The target is a HEAT repeat domain-containing protein from Corallococcus.

Target sequence: MPRNKQEYGLNHADRVAEIERKFGRDQVEPVLAQLSQVSHPTDRLLGAIVFCAREGHVEEIAGLVSLANKDPTRLLNTATVKDERG

Starting nanobody, numbered sequentially along the chain: QVQLQESGGGLVQAGGSLRLSCTASGRIDSILAMGWFRQAPGKDREFVAAISLINDRTDNAGSVKGRFTISRDNAKNTVYLQMNSLKPEDTAVYYCAAGLGFRPRDESDVDYWGQGTQVTVSS

The two are predicted to dock like this:
């Protein structure tokens, strides 16, 4: 199964920029606070959360954080399939 | 990447019951929700019911609430729509839907469609 780590496994600085791009500057701090609730954070998992939320739909982040804690493998599979679909 | 196969459609008299099934195959560990839409002749496709594959929360359209029940069998990757107290206005092609998001209530939120199964309710 192909995957592209560079598209959503961003480091912290690039992830902040992506949050701003998708949700707006005023949402950066709230989203980062929600991401801090991930039990076993990695750049890939945190990036998958931001990637899977639809542009302009910051309300989806909370459910994706919950999924990341409950079933991180499923979140990563979802992210992989979304990335493959383009 | 995900294929959906519906079954269980057919002809039934008003007041009767029918159970639709949809089995998912392929990359099923990527989908977060499944559900049903329907399209009557000359009408837009409309949401019927959905279930979260994460927490089993369900959502039903108002027009079918209390009559239709969505459920699933985790072991079989299958979602069911139990349709009771059927009315002629329930006549439609029923489409299985799956999404990479949590709640595919709108067609634009659906990532995968089945081919549809005809349900005809006679008076």
């Amino acid at each position: 199964m192909p995957r592209n780590k560079q598209e959503y496994g961003l480091n912290h600085a690039d992830r902040v920029a992506e949050i701003e791009r998708k949700f707006g500057r005023d949402q950066v701090e709230p989203v980062l606070a929600q991401l801090s609730q991930v039990s076993h954070p990695t750049d890939r998992l945190l990036g998958a959360i931001v990637f899977c939320a639809r542009e302009g739909h910051v309300e989806e982040i909370a459910g994706l954080v919950s999924l990341a804690n409950k079933d991180p493998t499923r979140l990563l599979n979802t992210a992989t399939v979304k990335d493959e679909r383009g | 990447q995900v294929q959906l196969q519906e079954s269980g459609g057919g002809l039934v008299q008003a007041g009767g019951s029918l159970r639709l099934s949809c089995t998912a195959s392929g990359r099923i560990d990527s989908i977060l929700a499944m559900g049903w839409f329907r399209q009557a002749p000359g009408k837009d496709r409309e949401f019927v019911a959905a279930i979260s594959l994460i927490n089993d929360r369900t959502d039903n359209a108002g027009s079918v609430k209390g009559r239709f029940t969505i459920s699933r069998d985790n072991a079989k990757n299958t979602v069911y729509l139990q349709m009771n107290s059927l009315k002629p206005e329930d006549t439609a092609v029923y489409y299985c839907a799956a999404g990479l998001g949590f709640r595919p209530r709108d067609e634009s939120d659906v990532d995968y469609w089945g081919q549809g199964t005809q349900v005809t309710v006679s008076s």

None of these binders has been made or tested, so every structure and binding outcome is a prediction.

With Asp109 to Glu and Tyr112 to Ser, both in CDR3, the binder is predicted to bind the target much less tightly. In the starting design, Asp109 forms a salt bridge with target Arg54, and Tyr112 lies against target Arg85. The candidate has no reliable bound structure, so its new contacts are unknown. Glutamate keeps the charge but lengthens the reach, while serine gives up a broad ring, and either could matter. The starting design remains the running best.

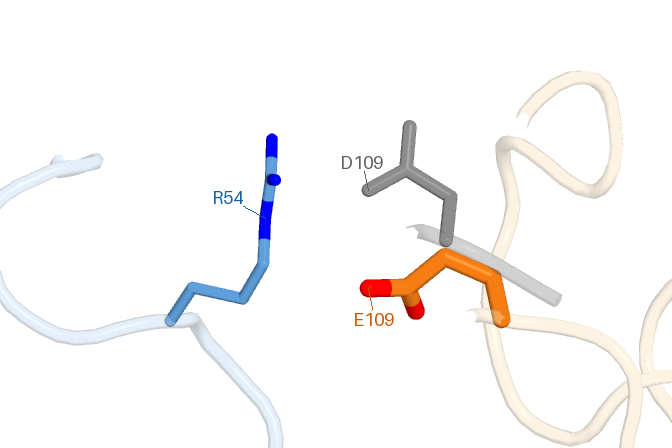
Asp109 to Glu near target Arg54, with the old side chain in gray, the new one in orange and target residues in blue. Only one of the repeated predictions is pictured each time, with dashes for its possible hydrogen bonds; the discussion ignores those that don't recur across predictions.

Versus the running best, a candidate with Ser30 to Arg, Ile54 to Val and Asn55 to Trp is expected to bind far worse. Ser30, in CDR1, nestles against target Asn77 and Val81 and makes a backbone hydrogen bond with Thr78. In CDR2, Ile54 rests on target Leu67 and Arg74 and has a backbone hydrogen bond with Lys70, which the binder's Asn55 only grazes. No dependable binding geometry emerges. Arginine may be too large for the serine's place, though the other replacements could contribute.

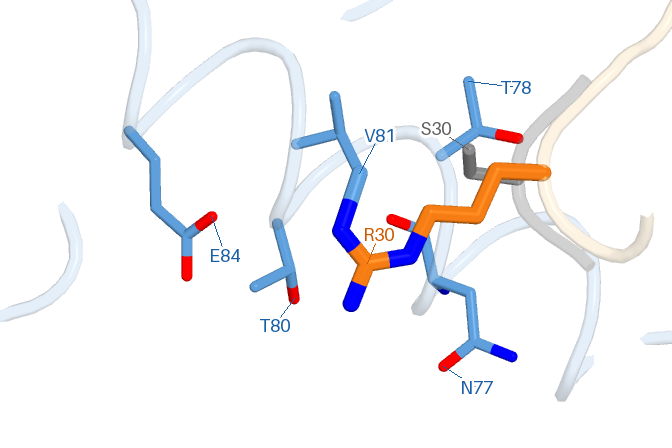
Ser30 to Arg beside target Asn77, Thr78, Thr80, Val81 and Glu84.

Introduced into this binder, Arg27 to Leu and Ile54 to Gln are a predicted setback for binding. Arg27, in CDR1, lies along target Val81 and pairs its charge with Glu84, whereas leucine holds no lasting contact. Gln54 keeps the contact with target Leu67 and the backbone hydrogen bond with Lys70, but no longer rests on Arg74. Both positions give something up, so the cost may be shared.

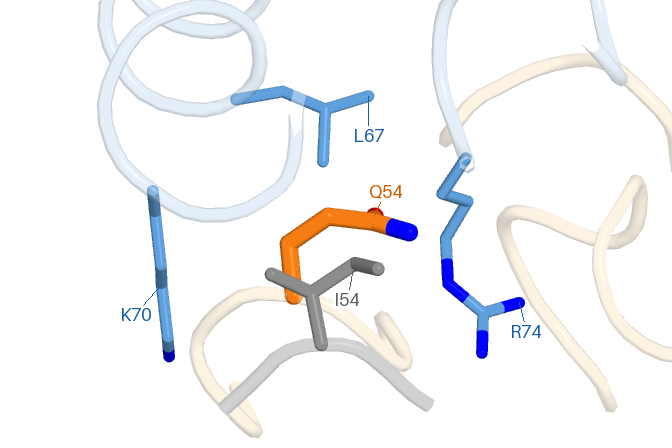
Ile54 to Gln with target Leu67, Lys70 and Arg74.

The candidate with Asp29 to Ala and Ser30 to Tyr is assessed next, and its computed binding is much weaker than that of the running best. Asp29, in CDR1, hydrogen-bonds to target Asn77, which an alanine side chain cannot do. Tyrosine puts a large ring where serine fits close to the target helix. The binder's placement becomes uncertain, plausibly through both the missing bond and crowding.

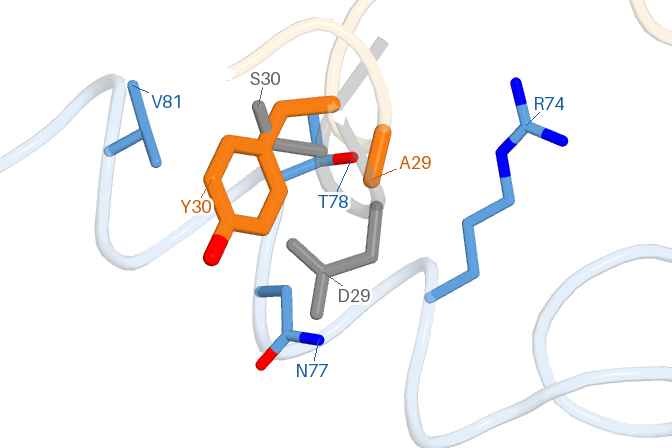
Ser30 to Tyr and Asp29 to Ala near target Arg74, Asn77, Thr78 and Val81.

Relative to the running best, Arg27 to Ser and Phe102 to Ser make the nanobody a far poorer predicted binder. Ser27 keeps neither of arginine's partners, target Val81 and Glu84. Phe102, in CDR3, covers target Gly63 and Leu64, while Ser102 merely brushes Glu60. A glycine leaves an open spot on a helix that a partner's hydrophobic side chain can fill, and serine is probably too small and polar for the job.

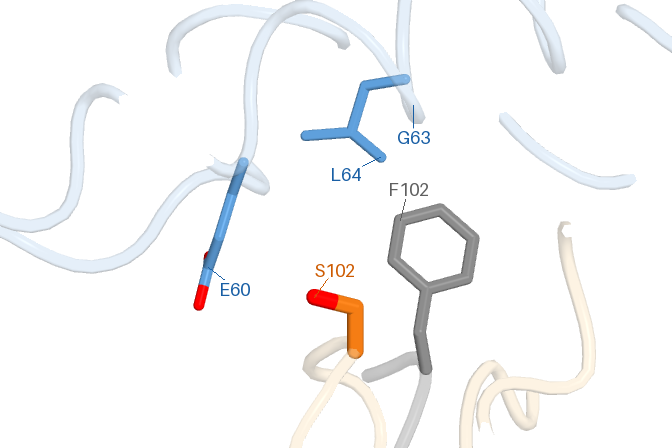
Phe102 to Ser with target Glu60, Gly63 and Leu64.

With Leu32 to Arg, Leu100 to Asn and Phe102 to Leu, the binder is modelled as binding much less tightly. Leu32, in CDR1, sits against target Leu67, Arg74 and Thr78, and Leu100, in CDR3, against target Thr78, Val81 and Lys82. Leucine suits such sites because even arginine and lysine offer nonpolar stems. No trustworthy complex is obtained. Putting charged or polar groups in place of these leucines is a likely cause, and the effect of Leu102 cannot be read separately.

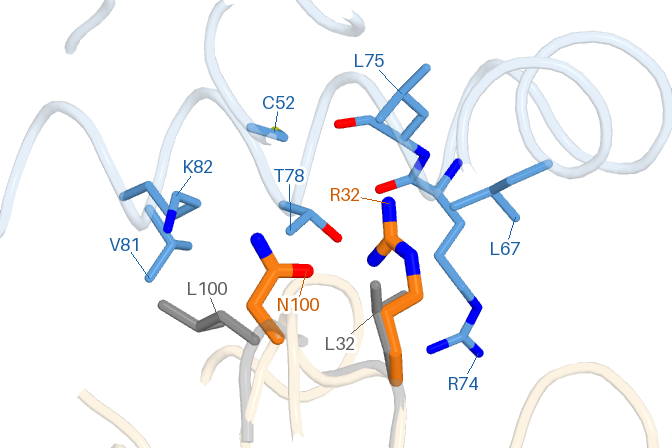
Leu100 to Asn and Leu32 to Arg, laid onto the earlier design's pose, near target Leu67, Arg74, Thr78, Val81 and Lys82.

Versus the running best, the combination of Ser30 to Leu and Leu32 to Asn binds far worse in the prediction. It adds bulk where serine approaches target Thr78 and puts a polar amide where leucine meets target Leu67. The candidate finds no convincing position on the target. Overall hydrophobicity changes little, which suggests that the location of each side chain matters more.

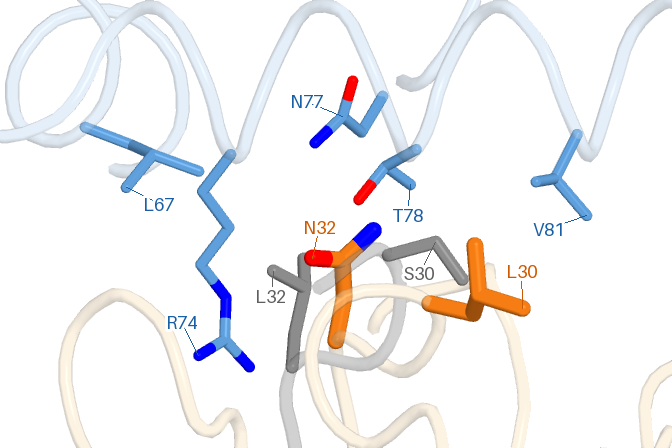
Leu32 to Asn and Ser30 to Leu with target Leu67, Arg74, Asn77, Thr78 and Val81.

Introduced into this binder, Ser30 to Asn and Phe102 to Trp are a large setback for computed binding. Asparagine stays polar and tryptophan stays aromatic, but each outgrows the residue it replaces, one beside target Asn77 and Val81 and the other over target Gly63 and Leu64. The bound arrangement is again unresolved, and crowding at either site could be responsible.

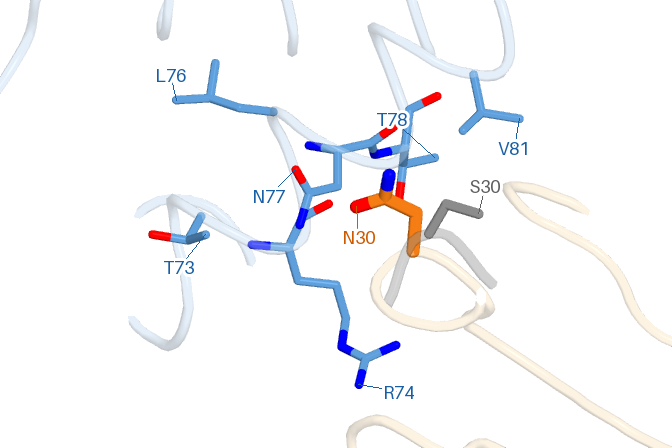
Ser30 to Asn, laid onto the earlier design's pose, near target Arg74, Asn77, Thr78 and Val81.

For the candidate with Gly99 to Ser and Gly101 to Arg, predicted binding is stronger than that of the running best. Neither CDR3 glycine has a persistent target contact, and Ser99 gains none. Arg101 forms a salt bridge with target Glu60 and leans on target Arg54, despite the nearby like charge. These contacts may outweigh the repulsion, and removing glycines may also steady the loop. Both replacements enter the new running best.

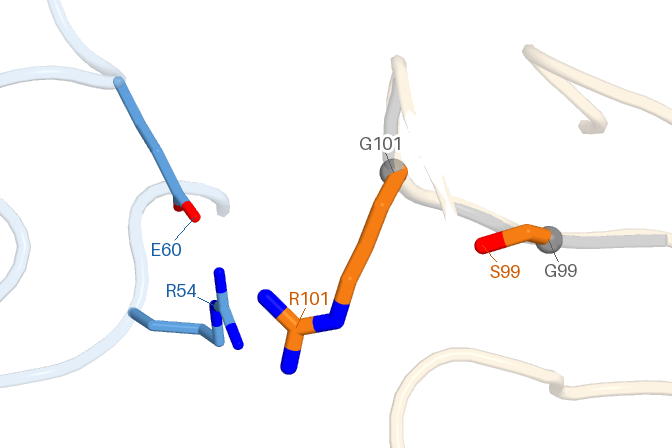
Gly101 to Arg and Gly99 to Ser with target Arg54 and Glu60.

Relative to the running best, Asp29 to Leu, Leu32 to Ile and Tyr112 to Lys give a much poorer binder by prediction. Leu29 cannot make aspartate's hydrogen bond to target Asn77. Isoleucine branches closer to the backbone than leucine and may fit differently against target Leu67 and Thr78. Lysine places a positive charge where tyrosine meets target Arg85. With no credible bound structure, these possibilities cannot be separated.

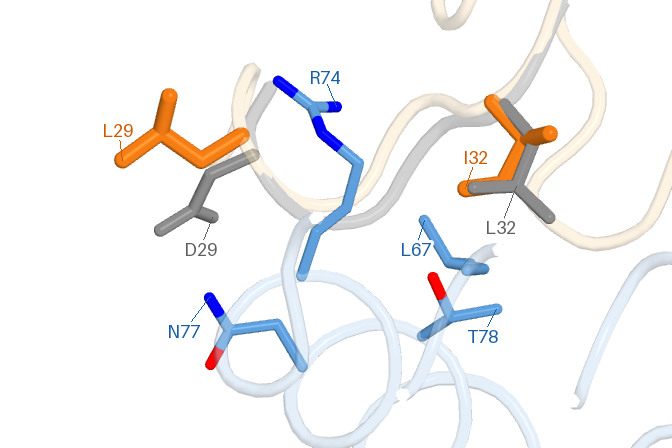
Leu32 to Ile and Asp29 to Leu, laid onto the earlier design's pose, near target Leu67, Arg74, Asn77 and Thr78.

With Arg57 to Lys in CDR2 and Glu107 to Thr in CDR3, the binder is predicted to bind about as tightly. Neither position engages the target consistently, before or after, which probably explains the tolerance. The running best is unchanged.

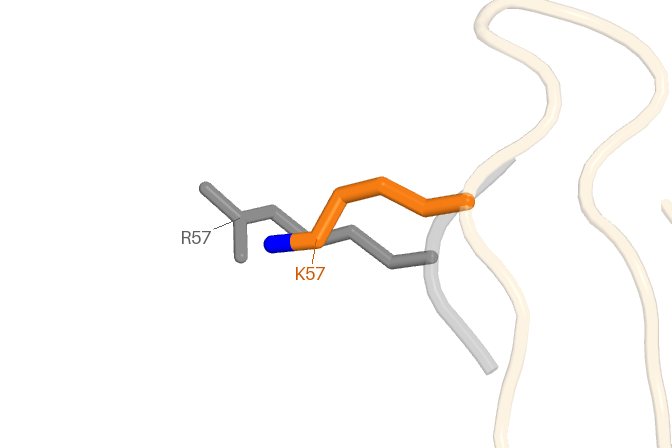
Arg57 to Lys, with no target residue close enough to be drawn.

Versus the running best, the candidate with Phe102 to Leu and Pro104 to Ile is expected to bind better. Phe102 by now reaches target Leu67 as well as Gly63 and Leu64, and leucine keeps only the latter pair. Position 104, also in CDR3, has no stable contact as either residue. The contacts do not explain the gain, although a closer fit or a less constrained backbone might. Both replacements are carried forward. Leu102 is evidently acceptable here, which points to the changes at positions 32 and 100 in the earlier candidate that contained it.

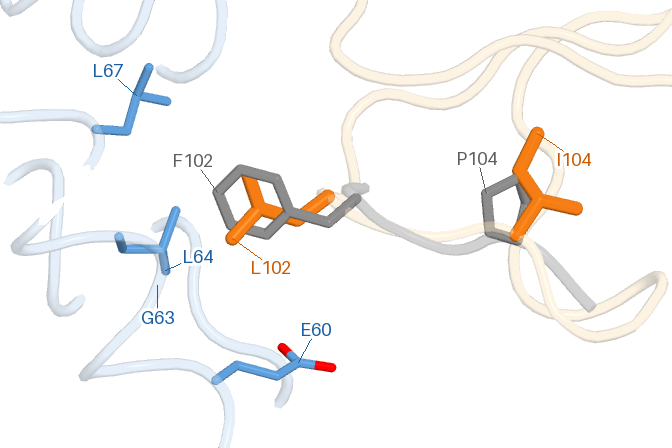
Phe102 to Leu and Pro104 to Ile with target Glu60, Gly63, Leu64 and Leu67.

Introduced into this binder, Ser30 to Gln and Leu102 to Tyr are a major predicted setback. Glutamine lengthens the residue that sits against target Val81 and makes a backbone hydrogen bond with Thr78. Tyrosine brings a hydroxyl group to the nonpolar site at target Gly63 and Leu64. No reliable complex results. Since phenylalanine is accommodated at 102, a ring alone is an unlikely cause, and suspicion falls on the hydroxyl or the enlarged residue 30.

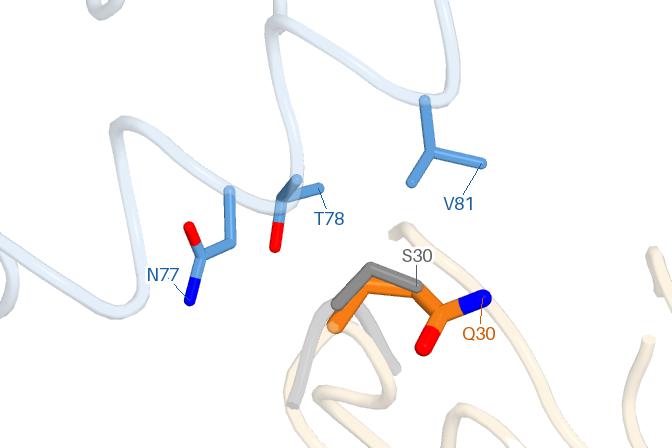
Ser30 to Gln with target Asn77, Thr78 and Val81.

When the candidate with Arg27 to Lys and Leu102 to Glu is assessed, its modelled binding is far weaker than that of the running best. Lys27 preserves both the contact with target Val81 and the salt bridge with Glu84. Glu102 loses target Leu64 and only skims Gly63. The contacts therefore implicate position 102, where a carboxylate is a poor match for a nonpolar surface, although the replacements are not tried separately.

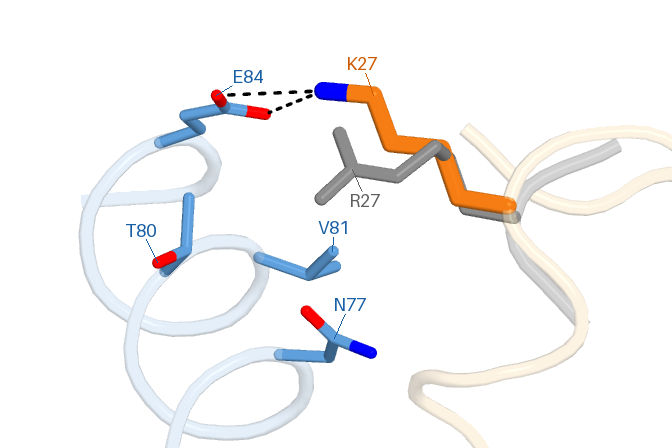
Arg27 to Lys with target Asn77, Thr80, Val81 and Glu84.

Relative to the running best, Arg101 to Trp and Asp111 to Trp make the nanobody a poorer predicted binder. Trp101 spreads over target Cys52, Arg54 and Lys82 but gives up the salt bridge with Glu60. Asp111, in CDR3, holds target Arg85 through a salt bridge and a backbone hydrogen bond, whereas Trp111 simply lies against Lys82 and Arg85.

The effects extend to other binder residues. Leu102 gains contact with target Glu60, and Tyr112 trades its packing against target Arg85 for a hydrogen bond. Meanwhile Leu32 loses target Leu67 and Leu100 loses target Thr78. The new aromatic contacts apparently do not repay the lost charge pairs and disturbed leucines.

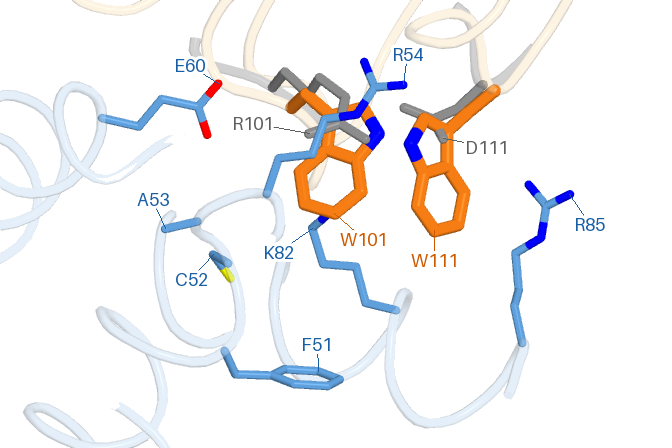
Arg101 to Trp and Asp111 to Trp near target Cys52, Arg54, Glu60, Lys82 and Arg85.

With Asp29 to Ser, Leu100 to His and Asp111 to Gln, the binder is computed to bind much less tightly. Serine may fall short of target Asn77, histidine puts a polar ring into leucine's site at target Thr78, Val81 and Lys82, and glutamine cannot form a salt bridge with target Arg85. The binding geometry is left undetermined, and any of these changes could contribute.

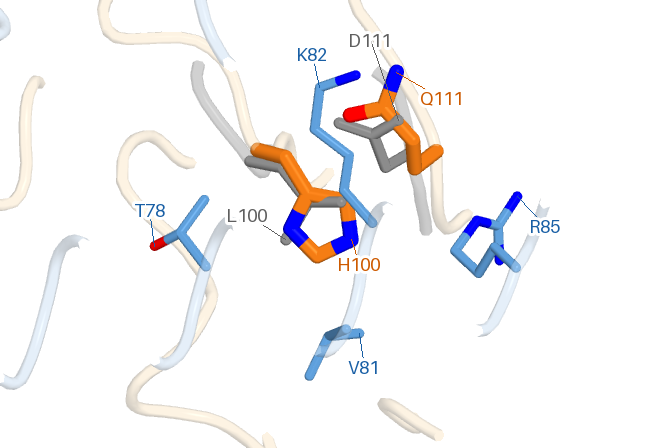
Leu100 to His and Asp111 to Gln with target Thr78, Val81, Lys82 and Arg85.

Versus the running best, the candidate with Ile31 to Leu, Arg57 to Lys and Arg101 to Asn binds better in the prediction. Leu31, in CDR1, retains the backbone hydrogen bond with target Arg74, and Lys57 has no regular target partner. Asn101 still rests on target Arg54, now without the like charge, and exchanges the Glu60 salt bridge for a hydrogen bond with target Lys82. A compact neutral amide may suit this positively charged neighborhood, though no candidate isolates it. All three replacements join the running best.

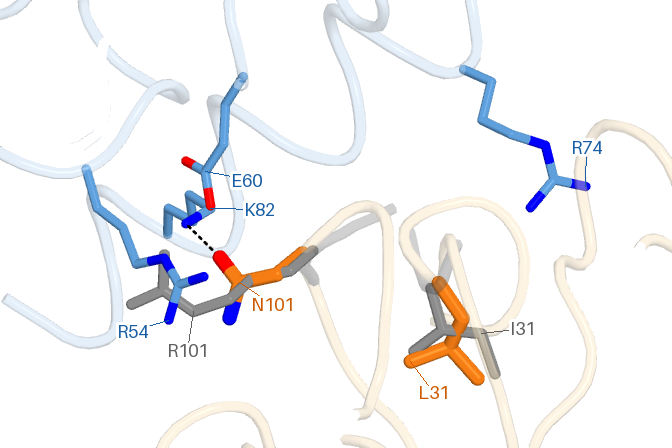
Arg101 to Asn and Ile31 to Leu with target Arg54, Glu60, Arg74 and Lys82.

Introduced into this binder, Asp29 to Asn, Leu100 to Arg and Asn101 to Gly are a severe setback for predicted binding. Asp29 now only brushes target Arg74 and Asn77, so it seems to have little to lose. Gly101 removes the side chain that meets target Arg54 and Lys82, while Arg100 brings positive charge toward Lys82. No dependable complex appears. Because the starting design has a bound structure with Gly101, position 100 is the leading suspect.

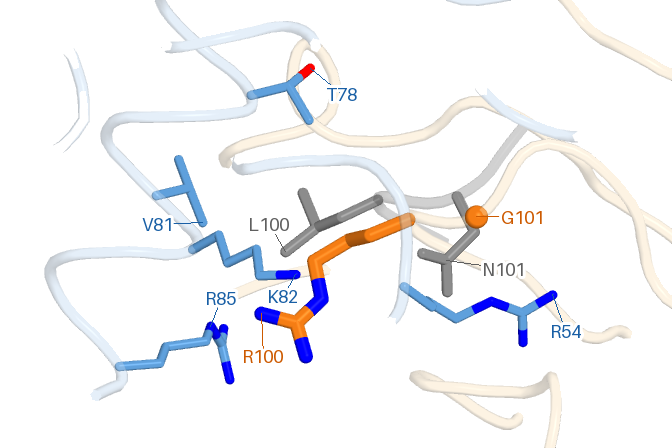
Leu100 to Arg and Asn101 to Gly with target Arg54, Thr78, Val81, Lys82 and Arg85.

For the candidate with Leu102 to Asp and Tyr112 to Glu, expected binding is weaker than that of the running best. Asp102 loses target Leu64 and makes only glancing contact with Gly63, and the binder's Arg27 slips off target Val81. Glu112 replaces tyrosine's packing against target Arg85 with a salt bridge, which may soften the loss but does not appear to make up for it. Neither replacement is kept.

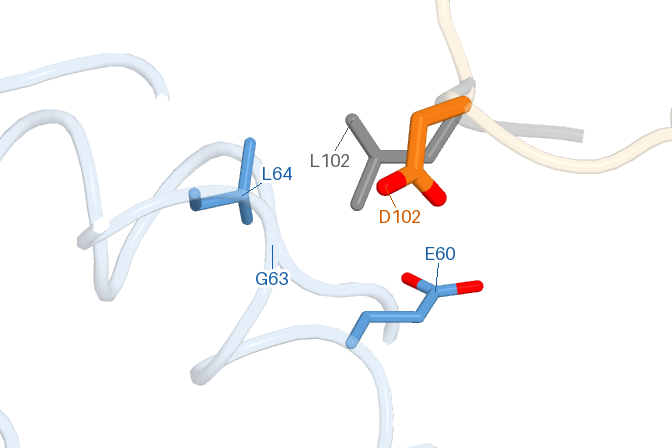
Leu102 to Asp with target Glu60, Gly63 and Leu64.

The best design overall carries Ile31 to Leu, Arg57 to Lys, Gly99 to Ser, Gly101 to Asn, Phe102 to Leu and Pro104 to Ile. It is predicted to bind far better than the starting design, with a confidently modelled interface.

Its sequence is: QVQLQESGGGLVQAGGSLRLSCTASGRIDSLLAMGWFRQAPGKDREFVAAISLINDKTDNAGSVKGRFTISRDNAKNTVYLQMNSLKPEDTAVYYCAASLNLRIRDESDVDYWGQGTQVTVSS

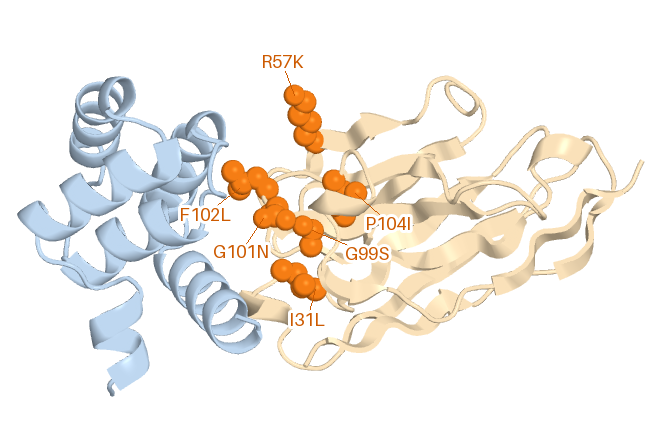
The whole final complex, with the target in pale blue, the binder in pale orange and the side chains that differ from the start as orange spheres.

Against this target, the predictions favor nonpolar side chains on the helical face. Binder Leu32 covers target Leu67, Arg74 and Thr78, Leu100 covers Thr78, Val81 and Lys82, and Leu102 covers Gly63 and Leu64. Binder Ile54 adds contact with target Leu67 and Lys70. Binder Ser30 appears to need to stay small, with its backbone hydrogen bond to target Thr78 joined by that of binder Leu31 to target Arg74.

Around this core, the predictions favor complementary polar groups: a long positive side chain at binder position 27 for target Glu84, and aspartates at 109 and 111 for target Arg54 and Arg85, with binder Tyr112 also resting on Arg85. At binder position 101, the best design uses a neutral asparagine to reach target Arg54 and Lys82.

The predictions argue against enlarging binder residue 30, placing polar or charged groups at 32, 100 or 102, and exchanging the charge pairs for bulky rings. Every candidate combines replacements, so these preferences are inferred from the overall pattern and none is established for a single position.